The target is FliT, a flagellar protein from Porticoccaceae, and the binder is a nanobody. Residues are numbered sequentially along each chain shown.

Target sequence: MNREQIESRERRLEQVIALSQEMLDSADRGQWDEFVSLEQRRRPDMLACFDLPVSATEAPRVRAHIEQLMALNERLTTVLQTAREESARQFRNLQKGRSAVHAYASAG
Starting binder sequence: QVQLVESGGGLVQAGGSLRLSCAASGSISDIFLMGWYRQAPGKQRELVAVILRSGSTIYADSVEGRSTISSDNAKNTVYLQLSSLKPEDTAVYYCNAQDMGLLVAPGRNGYWGQGTQVTVSS

Everything below is computed, not measured: structures come from a prediction model, and each variant is judged by that model's interface score, not by an assay.

## Variant 1: positions 30 and 58

With Asp30Met/Ile58Val, predicted binding came out weaker than for the running best, which at this point was the starting design. Asp30, in CDR1, had formed a salt bridge with the target's Arg43. Ile58, in CDR2, had rested against the target's Val62 and Arg63. The model could not place the variant reliably, so its new contacts cannot be read. Methionine carries no charge to pair with Arg43, which may be part of the reason. The starting design was kept.

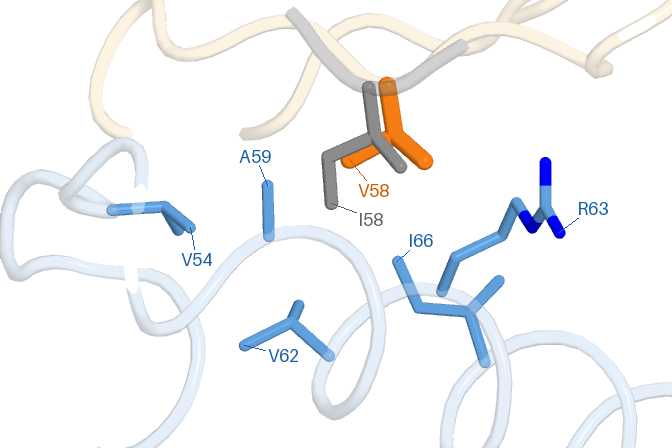
Close-up of Ile58Val with target residues Val54, Ala59, Val62, Arg63 and Ile66; the old side chain is gray, the new one orange and the target's residues blue. Only one of the repeated predictions is pictured each time, with dashes for its possible hydrogen bonds; the description keeps to bonds found in a majority of the models.

## Variant 2: positions 58, 98 and 103

Next came the binder carrying Ile58Arg/Gln98Tyr/Leu103Glu, which was predicted to underperform the running best by a wide margin. Besides Ile58, this changed two CDR3 residues: Gln98, which had touched the target's Met70, and Leu103, which had sat against its Phe35, Leu76 and Leu80. Again no trustworthy placement emerged. A plausible reason is that glutamate's charge is a poor substitute for leucine among such greasy neighbors. The mutations were not tested apart, and the running best stayed as it was.

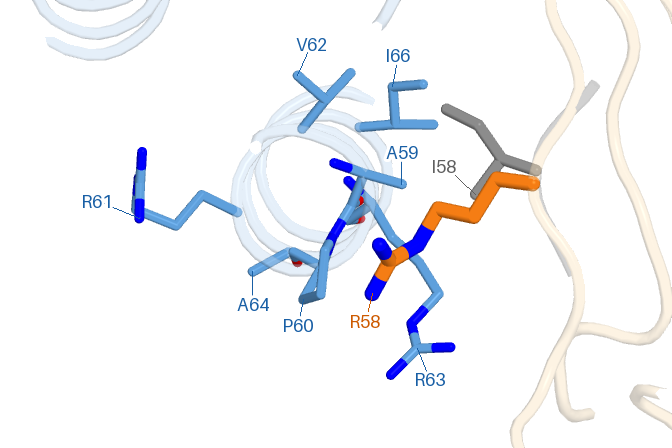
Close-up of Ile58Arg, laid onto the earlier design's pose, near target residues Val62, Arg63 and Ile66.

## Variant 3: positions 54, 59 and 103

When Ser54Phe/Tyr59Gln/Leu103Pro was applied, contact with the target was expected to weaken greatly. In CDR2, Ser54 had bonded backbone to backbone with the target's Phe50, while its side chain hydrogen-bonded to the backbone of Leu52. Tyr59 had offered a backbone hydrogen bond to Arg63. Leu103 held the greasy contacts described above. The variant's pose was too uncertain to show what replaced them. Proline presents less greasy surface than leucine, which may have contributed. The running best was unchanged.

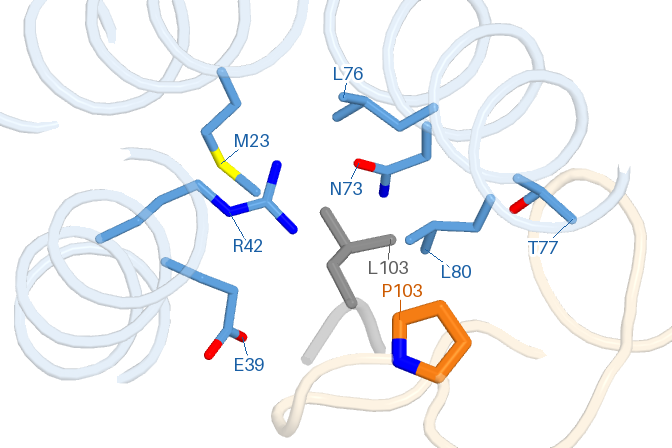
Close-up of Leu103Pro, laid onto the earlier design's pose, with target residues Met23, Glu39, Leu76 and Leu80.

## Variant 4: positions 104 and 109

The predicted grip of the Val104Ile/Asn109Ala variant on the target tightened. Both positions lie in CDR3. Val104 had made no steady contact, and Ile104 only brushed the target's Arg84. Asn109 had rested against Asn73; Ala109 kept that contact and added a backbone hydrogen bond to Thr77. Elsewhere, the binder's Leu47 reached the target's Glu67. The extra backbone bond may account for some of the gain, though the two mutations were not separated. This variant became the running best.

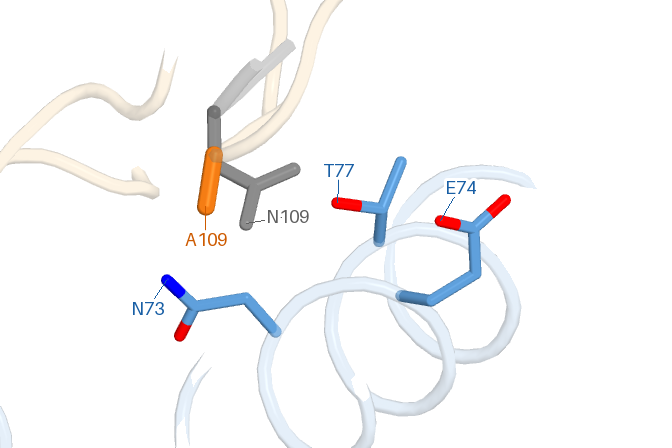
Close-up of Asn109Ala with target residues Asn73, Glu74 and Thr77.

## Variant 5: positions 32 and 58

Honestly, the Phe32Ser/Ile58Met mutant looked like a step backward in the predictions. Phe32, in CDR1, had pressed its ring against the target's Met46, Phe50 and Leu69; Ser32 made no steady contact. Met58 did the opposite, keeping Val62 and Arg63 and adding Ala59 and Ile66. Nearby, Arg53 lost its salt bridge with Asp51, and Ser54 lost its backbone bond with Phe50. Serine is probably too small and polar to replace the ring on this greasy patch. The running best was retained.

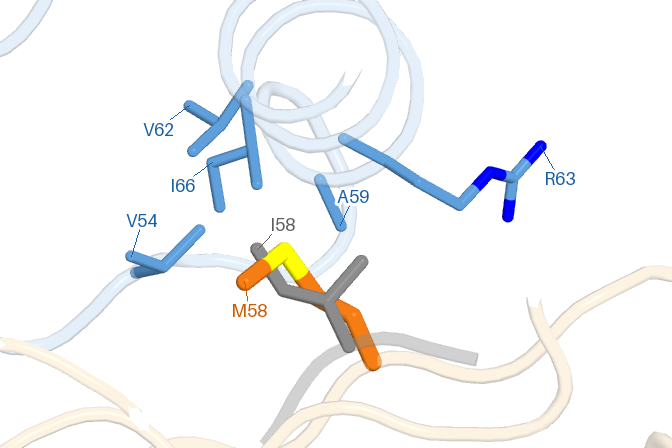
Close-up of Ile58Met with target residues Val54, Ala59, Val62, Arg63 and Ile66.

## Variant 6: positions 102 and 110

By the model's reckoning, the Leu102Ser/Gly110Ser variant was a stronger binder than the running best. In CDR3, Leu102 had leaned on the target's Glu39 and Leu76, whereas Ser102 merely grazed Glu39. Gly110 had made no steady contact; Ser110 gained a side-chain hydrogen bond to Glu74 and a backbone one to Thr77. The binder's Leu33, Leu52 and Ile104 also picked up greasy contacts. Serine's hydroxyl is a natural partner for glutamate, so position 110 may have helped, but the pair was tested only together. This variant was carried forward.

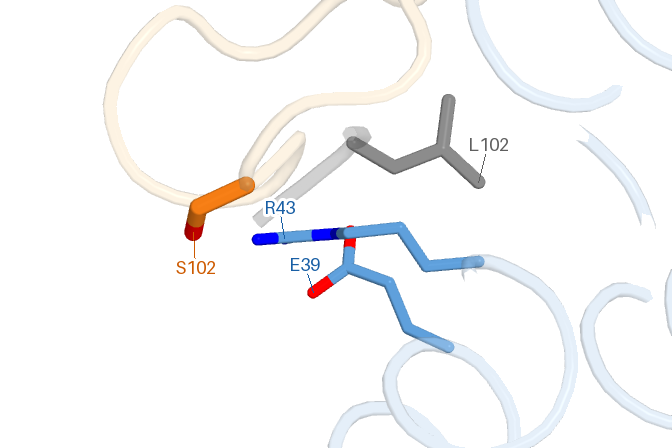
Close-up of Leu102Ser, with the old binder laid onto the new pose, near target residues Glu39 and Arg43.

## Variant 7: positions 100, 102 and 104

With Met100Ala/Ser102Pro/Ile104Leu, predicted binding came out about equal to the running best. All three positions are in CDR3. Ala100 kept its backbone bond to the target's Arg43 and its contact with Leu47, but lost Met46. Pro102 grazed Glu39 just as Ser102 had. Leu104 kept Phe35 and the backbone bond to Arg84 while adding Trp32 and Val36. Losses and gains may simply have offset each other. The running best was not replaced.

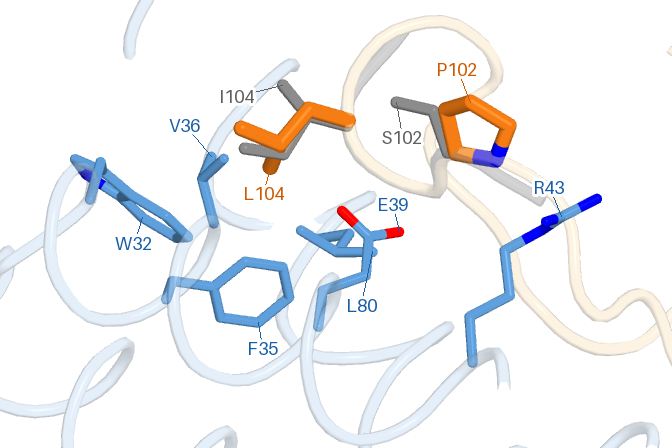
Close-up of Ile104Leu and Ser102Pro with target residues Trp32, Phe35, Val36, Glu39 and Arg43.

## Variant 8: positions 56 and 98

Here the binder carried Ser56Gln/Gln98Val, and it was predicted to underperform the running best by a large margin. In CDR2, the side chain of Ser56 had hydrogen-bonded to the backbone of the target's Val54. In CDR3, Gln98 had touched Met70 and hydrogen-bonded to Asn73. The model gave no dependable pose for the variant. Valine's side chain cannot form hydrogen bonds, so the link to Asn73 was probably lost. The running best stood.

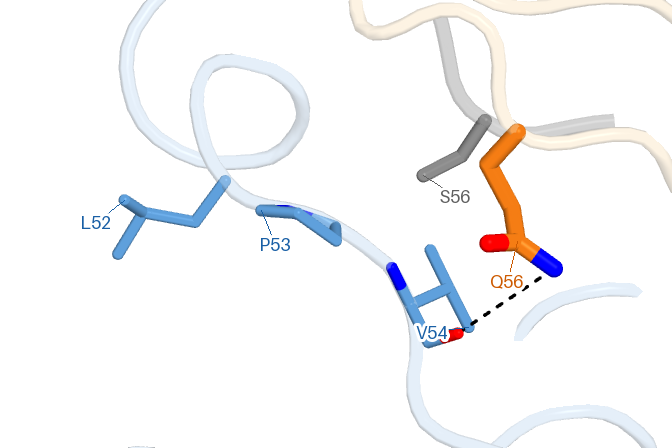
Close-up of Ser56Gln with target residues Leu52, Pro53 and Val54.

## Variant 9: positions 96, 101 and 107

When Asn96Trp/Gly101Trp/Gly107Tyr was applied, contact with the target was expected to weaken sharply. Yet these CDR3 mutations added plenty of contact. Trp96 lay against the target's Met70, and Trp101 reached Met23, Phe35, Glu39, Asn73, Leu76 and Leu80. On the other side of the ledger, position 107 lost its backbone bond to Gln81, Phe32 lost Leu69, and Leu33 lost Met70. Three bulky rings may have displaced neighboring residues, but the contacts alone do not explain so large a drop. The running best was kept.

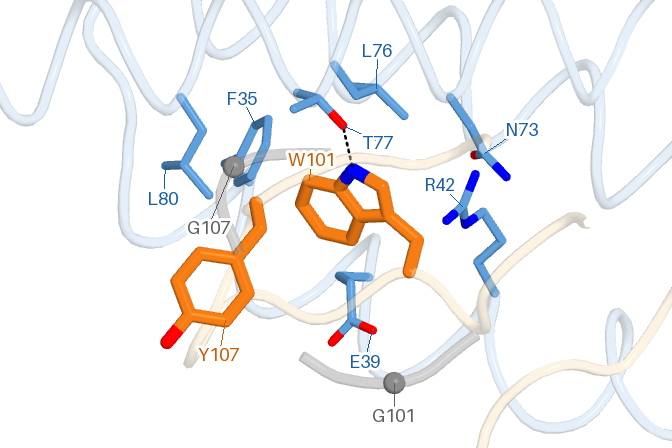
Close-up of Gly101Trp and Gly107Tyr, with the old binder laid onto the new pose, near target residues Phe35, Glu39, Leu76, Thr77 and Leu80.

## Variant 10: positions 52 and 58

The predicted grip of the Leu52Gly/Ile58Val variant on the target loosened. Leu52, in CDR2, had rested on the target's Phe50 and Ile66; Gly52 barely reached Phe50. Val58 kept Arg63 and gained Val54 and Ile66, but lost Val62. Arg53 also lost its salt bridge with Asp51, and Ser54 its backbone bond with Phe50. Glycine has no side chain to cover a greasy surface, a likely contributor here. The running best did not change.

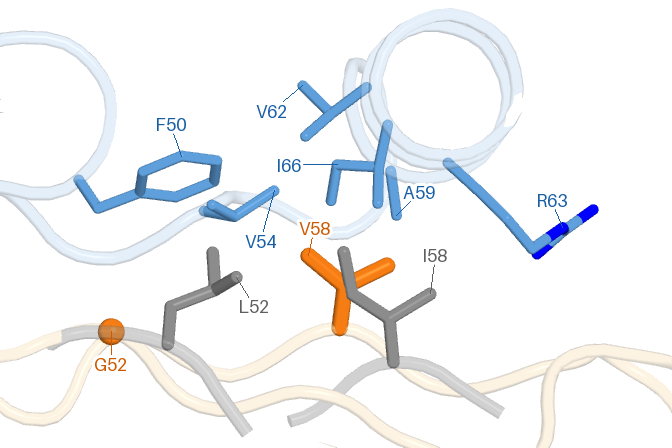
Close-up of Ile58Val and Leu52Gly with target residues Phe50, Val54, Val62, Arg63 and Ile66.

## Variant 11: positions 53 and 59

Honestly, the Arg53Gln/Tyr59Leu mutant looked like a step backward by prediction. Both residues belong to CDR2. Arg53 had formed a salt bridge with the target's Asp51; Gln53 kept a hydrogen bond to Asp51 and touched Phe50. Leu59 preserved the backbone bond to Arg63. In CDR3, Ala105 lost its backbone bond to Arg84. Swapping a charged pairing for a neutral one may have cost binding, though Tyr59Leu could also have played a part. The running best remained in place.

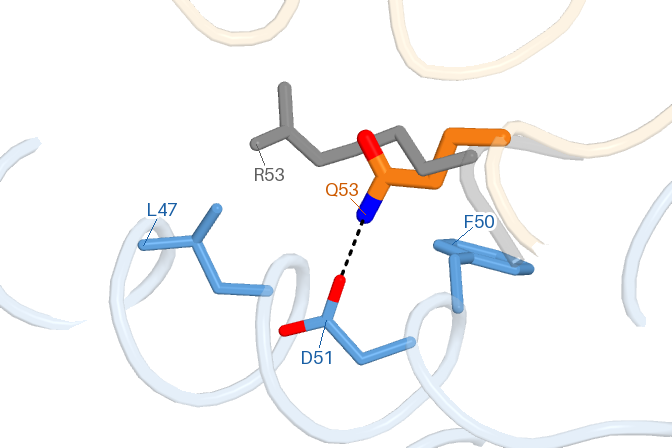
Close-up of Arg53Gln with target residues Leu47, Phe50 and Asp51.

## Variant 12: positions 32 and 54

By the model's reckoning, the Phe32Lys/Ser54Trp variant was a far weaker binder than the running best. Lys32 held no steady contact where Phe32 had covered Met46, Phe50 and Leu69. Trp54 still touched Asp51 and Leu52, and its side chain hydrogen-bonded to the backbone of Phe50 and Asp51, but the backbone-to-backbone bond with Phe50 was gone. Lysine's charge is probably ill suited to the greasy patch that Phe32 had covered. The running best was left alone.

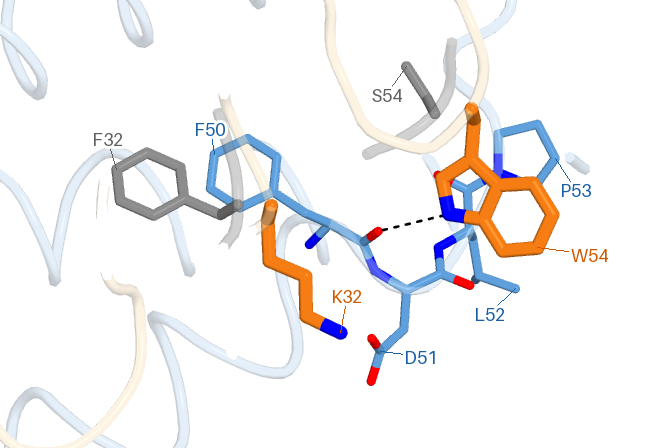
Close-up of Ser54Trp and Phe32Lys, with the old binder laid onto the new pose, near target residues Phe50, Asp51, Leu52 and Pro53.

## Variant 13: positions 56, 58 and 110

With Ser56Asp/Ile58Val/Ser110Ala, predicted binding came out far weaker than for the running best. Asp56 kept the side-chain hydrogen bond to the backbone of the target's Val54, and touched Pro53 instead of Val54. Val58 held Arg63 but lost Val62. Ala110 retained the backbone bond to Thr77 but lost the hydrogen bond to Glu74, as expected of a side chain without a hydroxyl. These modest changes do not account for the size of the drop. The running best carried on.

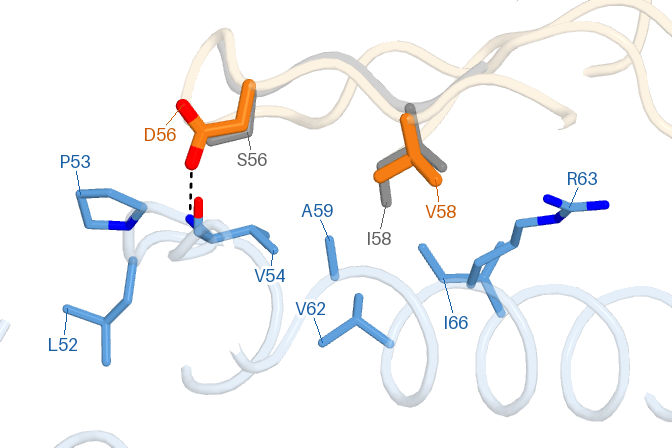
Close-up of Ser56Asp and Ile58Val with target residues Pro53, Val54, Val62 and Arg63.

## Variant 14: positions 32, 102 and 106

Now consider the binder carrying Phe32Tyr/Ser102Pro/Pro106Ser, which was predicted to outperform the running best. Tyr32 kept the contacts with the target's Met46, Phe50 and Leu69 and added a hydrogen bond to Asn73. Pro102 still only skimmed Glu39, and Ser106 skimmed Gln81 and Arg84 as Pro106 had. Tyrosine keeps the aromatic ring and adds a hydroxyl, which may explain part of the gain, although the three mutations arrived together. This variant became the running best.

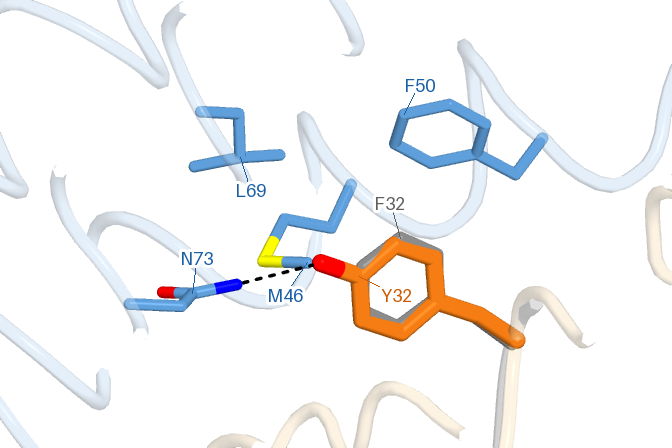
Close-up of Phe32Tyr with target residues Met46, Phe50, Leu69 and Asn73.

## Variant 15: positions 103 and 105

When Leu103Ile/Ala105Gln was applied, contact with the target was expected to persist about unchanged. Ile103 kept Phe35, Leu80 and the backbone bond to Glu39, and added Met23 and Leu76. Gln105 kept the backbone bond to Arg84, while neighboring Ile104 lost its own. Leucine and isoleucine are similar in size and greasiness, which fits the even result. The running best stayed put.

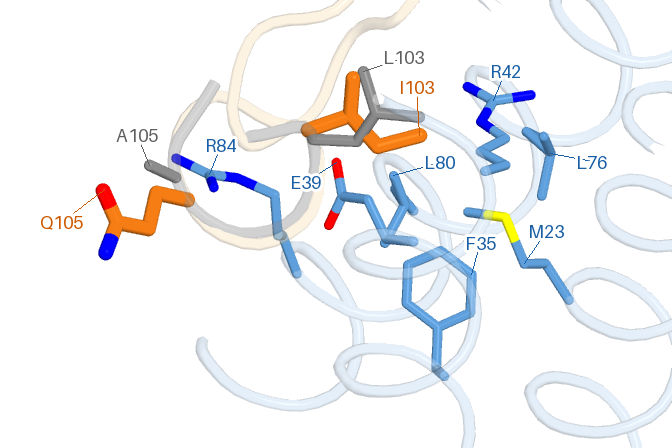
Close-up of Leu103Ile and Ala105Gln with target residues Met23, Phe35, Glu39, Leu80 and Arg84.

## Variant 16: positions 106 and 107

The predicted grip of the Ser106Tyr/Gly107Ile variant on the target loosened. Tyr106 made no steady contact. Ile107 touched Leu80, Gln81 and Arg84, but the backbone bond that Gly107 had made to Gln81 disappeared. Farther off, Tyr32 lost Leu69 and its hydrogen bond to Asn73, and Gln98 lost its own bond to Asn73. Losing those polar links may have outweighed the added side-chain contact. The running best was kept.

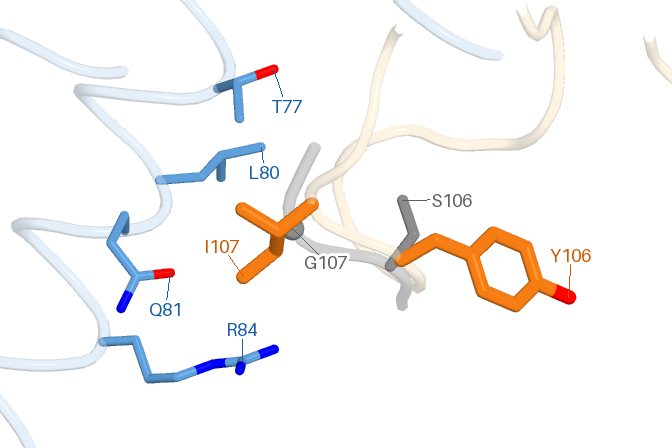
Close-up of Gly107Ile and Ser106Tyr with target residues Thr77, Leu80, Gln81 and Arg84.

## The final design

The overall best was therefore the Phe32Tyr/Ser102Pro/Pro106Ser variant, built on the two earlier gains. It is predicted to bind far better than the starting design.

Final binder sequence: QVQLVESGGGLVQAGGSLRLSCAASGSISDIYLMGWYRQAPGKQRELVAVILRSGSTIYADSVEGRSTISSDNAKNTVYLQLSSLKPEDTAVYYCNAQDMGPLIASGRASYWGQGTQVTVSS

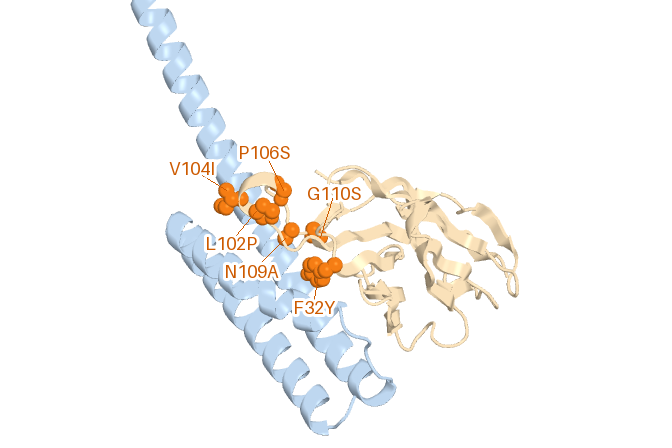
The whole final complex, with the target pale blue, the binder pale orange, and the side chains that differ from the start as orange spheres.

## What this target wants from a binder

The predictions favor an aromatic residue at position 32, over the target's Met46, Phe50 and Leu69. Tyrosine, which can also reach Asn73, was in a winning set, while serine and lysine were in losing ones. Position 103 favors a greasy side chain, leucine or isoleucine, against Phe35 and Leu80; glutamate and proline appeared only in variants that fell far behind.

In CDR2, the predictions favor keeping Leu52 on Phe50, Arg53 opposite Asp51, and small Ser54 and Ser56 along the Phe50–Val54 stretch. Ile58 is best left alone: valine, methionine and arginine all appeared in losing variants, though never by themselves. Asp30 opposite Arg43 and Gln98 beside Met70 and Asn73 also look worth keeping, with the same caution.

Late in CDR3, Ala109 and Ser110 look favorable beside Asn73, Glu74 and Thr77. Position 102 seems tolerant, and Gly107 looks better left small. Above all, the predictions advise against putting charge on the greasy patches, or bulk at positions 101 and 107, even when it adds contacts.